Mutating a nanobody against a copper(I)-binding protein

The target was a copper(I)-binding protein from Gammaproteobacteria: MKRELNPATAGRESAPGKWMLSVCLALWAVMASAADSLEIDHAWIREAPPGAPMMAGYLCLENNADAPVTLVGVESPQFEFIMMHRTETVKGMARMLHQDKVVIAAGKRVCFEPGGLHLMMPAPEPRLVAGDRVELDLLFEDESRRRITVPVKAP

The starting binder was a 124-residue nanobody, numbered here sequentially rather than by an antibody scheme: QVQLVESGGGLVQAGDSLRVSCAGSGFRFFIYLMGWFRQAPGKEREFVASIEFAGSTDYADSVRGRFTISRDNAESMMYLQMNSLKPEDTAVYYCAAQKQGYRGKLSESDVDYWGQGTQVTVSS

Co-folded model of the target and the binder:
């Protein structure tokens, strides 16, 4: 009967010095991301009037870090797409300008609010109504993400 | 079934104006990033202009100031008004529709639907 032995010895230390493993683990535990640096509040989506094809969303982002944080997109399972726009008034006429990104400077607060920055998205089917909640994924330039849950509110 | 049908191409002289149109059907036109590409003989297809659902536009540098893109979401139509045409504008013009993402950039590799094209020829 062959039993053997082996030794766990066979697998134990033939490897080259792998002490780098410990150092690598320690280094990774410290990194903070753009997504973790923000406080997010006053987030909501306005219920669209019956028949309206688009909805608008709002939120405030406060950057408590010592470096700028750049928002580059917003996504959601409940919406086909979300865009960032800024309303600008020129000679009494409102214009909507697409925003590829929004920079929140170190220590600063940026708000999406009616008449300024806003999220725009097609109304889904079935339509969302006041009291519903949706998930938004905020996408940052450093490729970090932050998911938030926001209410739909009456206009 | 999805269709994009261009019309309005033709033969014109340098300095003339021409308007080409694209009729969309079989999809939710108003939520698509719409635009035009063109291809001259022996050349790669190149971006000309795009327009978002909310009306924001972008243009290739070679046409900016001469061409104007517009859309009518109620009629599922897109237009390209081409003024001050030059012989180098001679090409087949293609209507393109791309599902809108959070970026507003029309990219040939991301286009979901293409039209058959309409020929524009500008003689000197």

The site spanned several strands and loops of the target. Its Pro53, Met54, Phe81, Met83, Met120, Met121 and Pro122 offered nonpolar surface, while Glu75, Glu80, His85 and His98 offered charges or hydrogen bonds. All structures and outcomes here were computed, and none was confirmed by experiment. Each variant was made from the best design so far, called the parent.

The first variant put phenylalanine in place of Arg28, which formed a salt bridge from CDR1 to target Glu80, and tyrosine in place of Glu52 in CDR2, which touched target Met83 and hydrogen-bonded to His85 and His98. It scored below the parent, with no reliable pose. Losing the salt bridge or crowding the histidines could each have been responsible.

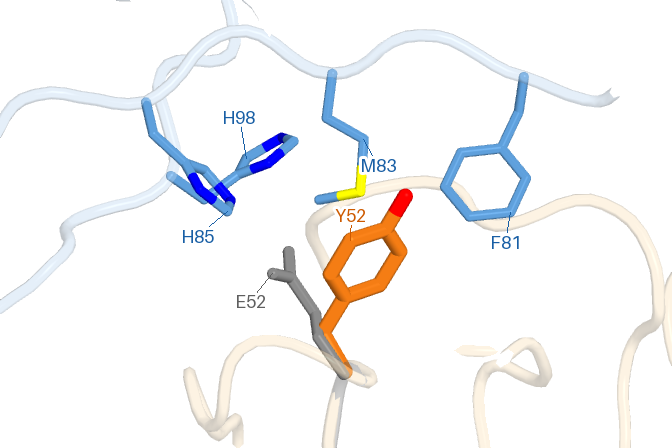
Tyrosine in place of Glu52, overlaid on the parent's pose near target Met83, His85 and His98, with the old side chain gray, the new one orange and target residues blue. Here and below, any dashes link polar atoms that lie close in one sampled model; the description keeps to bonds found in a majority of the models.

Next came glycine in place of Ser56, which grazed target His98 from CDR2, and glutamate in place of Tyr102, which lay against target Gly73, Glu75 and Leu139 from CDR3. Predicted affinity was lower, and the placement was uncertain. The new glutamate may have repelled target Glu75, though the glycine could also have contributed.

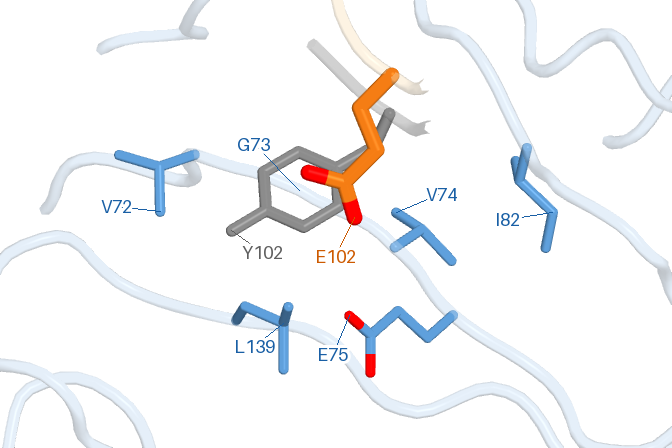
Glutamate in place of Tyr102, near target Gly73, Glu75 and Leu139.

Threonine in place of Ser56, that marginal neighbor of target His98, was then tried alone. It scored about level with the parent and was not kept. The threonine rested on target His98 and hydrogen-bonded to the backbone there and at Met96, but binder Glu52 lost its packing on His98, so gains and losses may have cancelled.

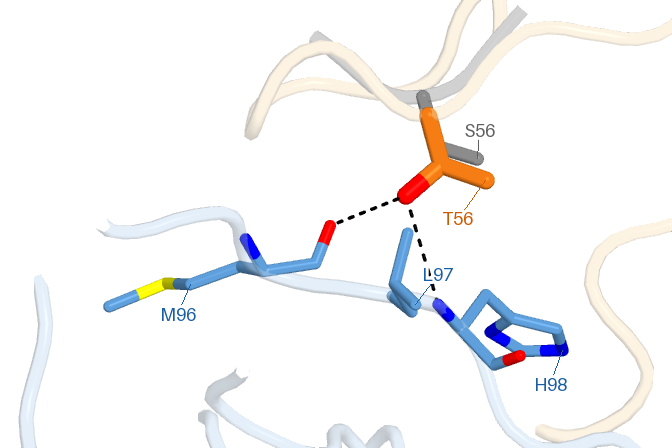
Threonine in place of Ser56, beside target Met96, Leu97 and His98.

Another variant combined phenylalanine in place of Glu52, the partner of both target histidines, with leucine in place of Tyr102, beside target Glu75 and Leu139. The modelled interaction got weaker, and no dependable pose emerged. Neither new side chain could hydrogen-bond, a plausible cost beside polar target residues.

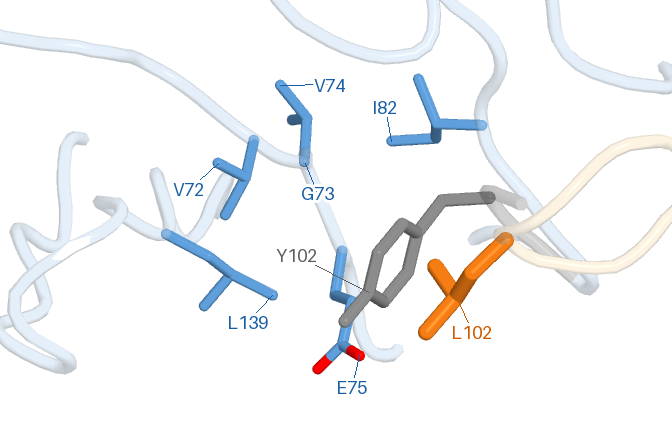
Leucine in place of Tyr102, near target Gly73, Glu75 and Leu139.

Aspartate in place of Glu52 shortened the side chain that reached target Met83, His85 and His98 by one carbon. Predicted affinity was much higher, and this variant became the parent. The aspartate retained only the hydrogen bond to target His85, but binder Phe30 now reached target Met54, and binder Phe53 reached target Met121 and Pro122. The shorter acid probably let both rings settle against the nonpolar surface.

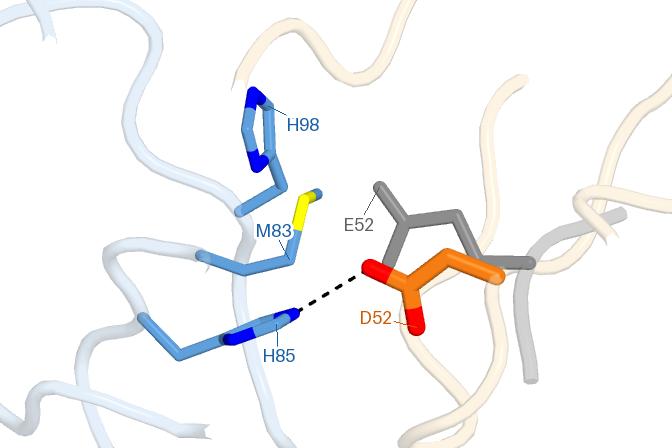
Aspartate in place of Glu52, with target Met83, His85 and His98.

Proline in place of Gln100 altered a CDR3 residue lying against target Phe81 and Met83. This was computed to be unfavorable. The proline touched only Phe81, and although binder Asp52 picked up Met83, binder Phe30 left target Met54. The short, rigid ring may have shifted the fit.

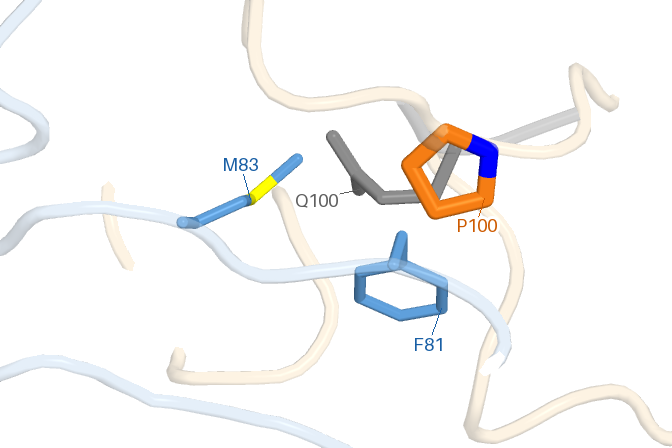
Proline in place of Gln100, beside target Phe81 and Met83.

Glutamine in place of Arg28, the partner of target Glu80, was paired with isoleucine in place of Phe53, whose ring contacted target Met54, Phe81, Met83, Met120, Met121 and Pro122. The variant scored far below the parent and could not be placed reliably. It gave up both a charge pair and a broad ring well suited to methionines, so the cost could not be assigned to either.

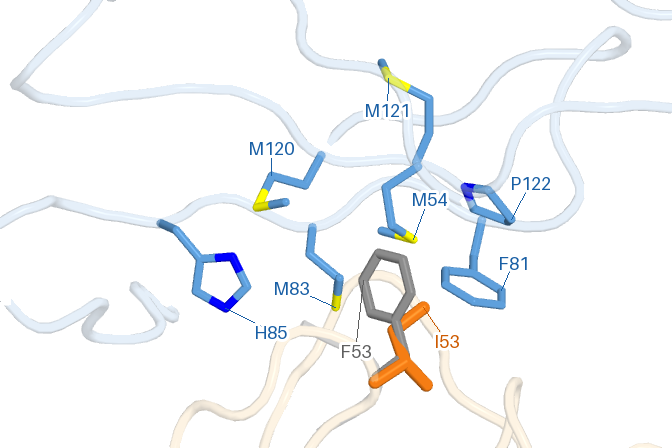
Isoleucine in place of Phe53, among target Met54, Phe81, Met83, Met120, Met121 and Pro122.

Serine in place of Asp52, which hydrogen-bonded to target His85, came with glycine in place of Tyr102, which now covered target Val72, Gly73, Glu75 and Leu139. The modelled interaction got much weaker, leaving the pose unresolved. Serine may have been a poor partner for the histidine, and glycine offered no side chain to the target's strands.

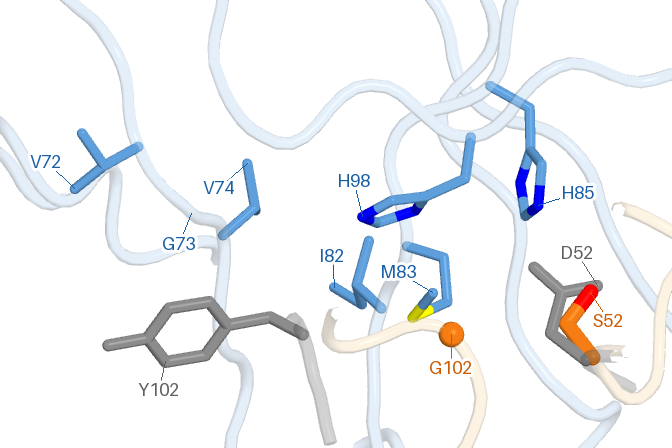
Glycine in place of Tyr102 and serine in place of Asp52, overlaid on the parent's pose near target Val72, Gly73, Met83 and His85.

The next variant carried valine in place of Ile31, a CDR1 residue against target Phe81 and Pro122, and isoleucine in place of Lys99, a CDR3 residue just within reach of target Glu80. Predicted affinity was much lower, with no trustworthy pose. The pair trimmed a nonpolar contact and removed a positive charge near an acid.

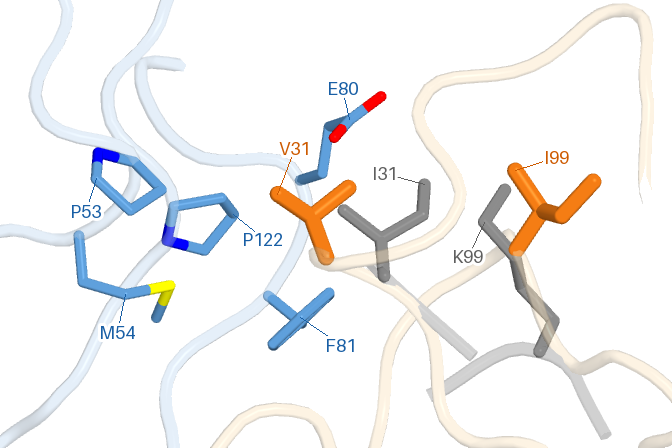
Valine in place of Ile31 and isoleucine in place of Lys99, near target Glu80, Phe81 and Pro122.

Valine in place of Ile31, against target Phe81 and Pro122, was then tested alone. Predicted affinity was essentially unchanged, and the parent stayed. The valine held Phe81 but lost Pro122. This pointed to the Lys99 mutation as the main cause of the preceding drop, perhaps through lost charge or altered loop shape.

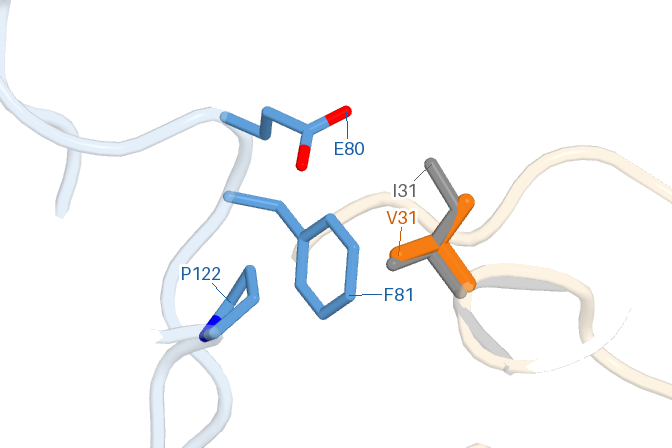
Valine in place of Ile31, beside target Phe81 and Pro122.

Glutamate in place of Gln100 changed the charge, but hardly the shape, of the residue on target Phe81 and Met83. It was computed to be strongly unfavorable, and no clear pose was found. Burying a negative charge against these nonpolar side chains was probably costly.

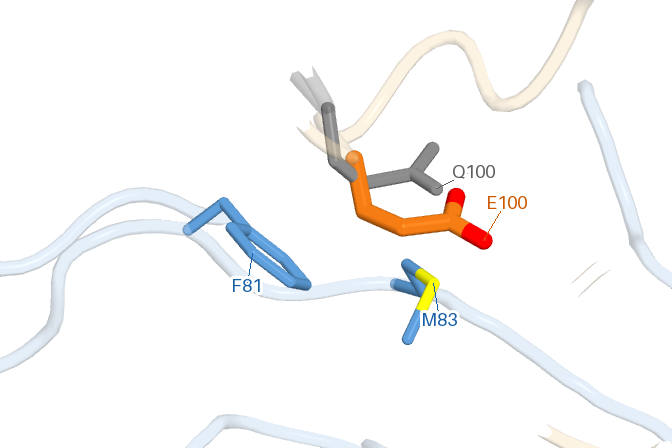
Glutamate in place of Gln100, beside target Phe81 and Met83.

Threonine in place of Ser56 returned, with lysine in place of Arg103 in CDR3. In this parent the serine hydrogen-bonded to the backbone of target Met96 and His98 and touched Leu97 and His98, while the arginine skimmed target Met83 and His98. The variant scored far below the parent. Threonine kept the packing but lost the hydrogen bonds, and lysine grazed only Met83. Threonine may have cost more now that serine had bonds to lose, but the lysine's share was unknown.

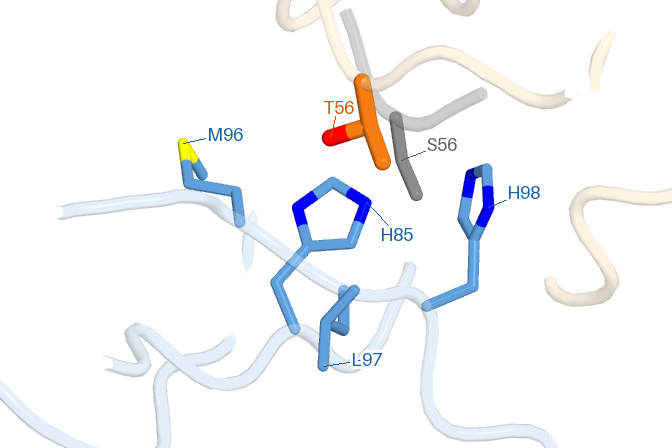
Threonine in place of Ser56, beside target Met96, Leu97 and His98.

Valine in place of Ile31, against target Phe81 and Pro122, was next combined with arginine in place of Tyr102, over target Val72, Gly73, Glu75 and Leu139. The modelled interaction got stronger, and both mutations were carried forward. Valine kept both contacts, and arginine traded the ring's packing for a salt bridge with Glu75. Binder Asp52 also gained target Met83, and binder Ala54 gained target Met54. Since valine alone had been neutral, the new charge pair was the likely cause.

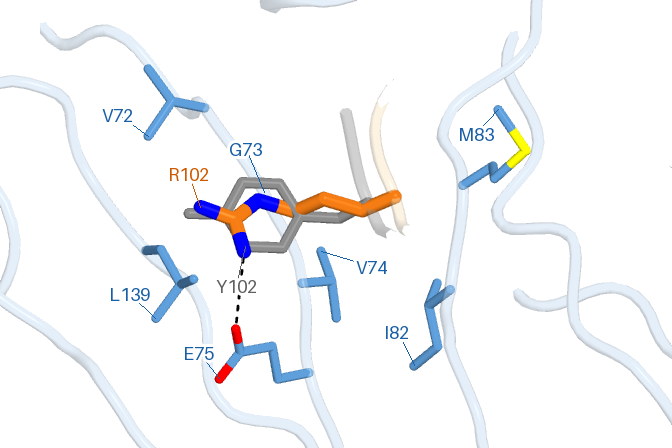
Arginine in place of Tyr102, near target Val72, Gly73, Glu75 and Leu139.

Serine in place of Gly101 and tyrosine in place of Arg103 changed CDR3 residues that only brushed the target, the former at Phe81 and Met83, the latter at Met83 and His98. This variant scored above the parent and replaced it. Both new residues stayed just as peripheral, and binder Gly104 lost a backbone hydrogen bond to target His98, so the contacts did not explain the gain.

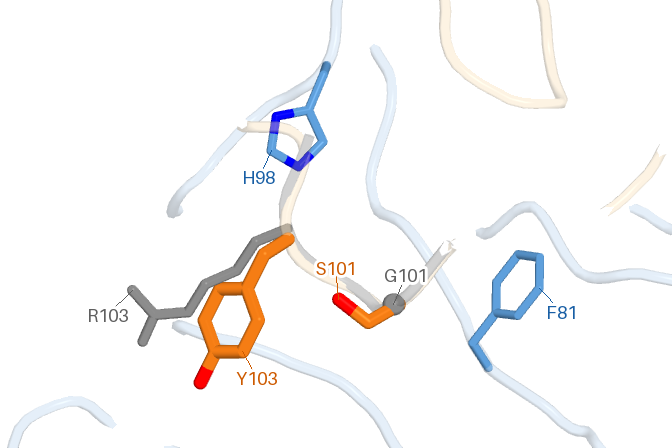
Serine in place of Gly101 and tyrosine in place of Arg103, near target Phe81 and His98.

Phenylalanine in place of Ser101 put a large ring where the serine had skirted target Phe81 and Met83. Predicted affinity was much lower, and the binder had no well-defined pose. A position that accepted glycine and serine probably lacked room for the ring.

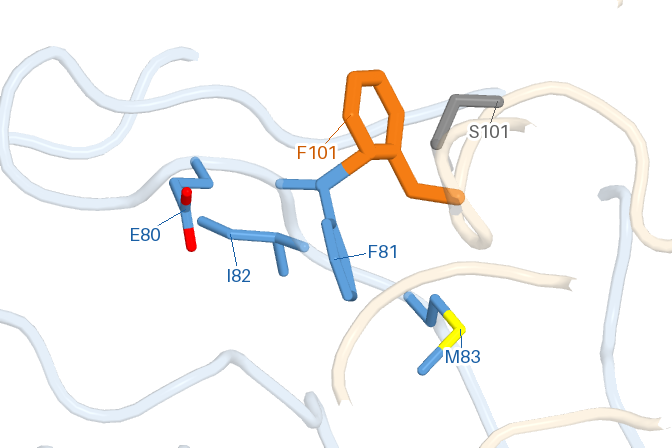
Phenylalanine in place of Ser101, near target Phe81 and Met83.

The best design overall carried Val31, Asp52, Ser101, Arg102 and Tyr103, and scored far above the start with a confidently predicted interface: QVQLVESGGGLVQAGDSLRVSCAGSGFRFFVYLMGWFRQAPGKEREFVASIDFAGSTDYADSVRGRFTISRDNAESMMYLQMNSLKPEDTAVYYCAAQKQSRYGKLSESDVDYWGQGTQVTVSS

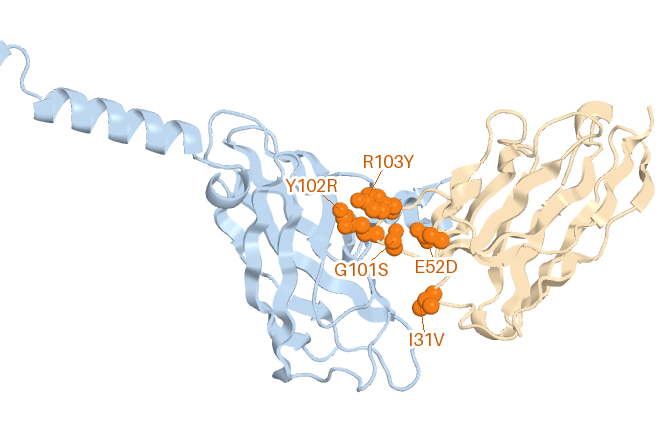
The final complex, with the target pale blue, the binder pale orange and side chains that differ from the start as orange spheres.

The predictions favored a nonpolar center ringed by specific polar contacts. Binder Phe30, Val31, Phe53 and Ala54 covered the target's methionines, prolines and Phe81, helped by an uncharged Gln100. Around them, the favored design had a short acid at binder position 52 for target His85, serine at 56 for the backbone of target Met96 and His98, and arginines at 28 and 102 for target Glu80 and Glu75.

The predictions argued against glutamate or proline at binder position 100, a bulky ring at 101 and probably isoleucine at 99. On weaker evidence from paired mutations, they also discouraged aromatic residues at 52, an acid at 102, and giving up Arg28 or Phe53.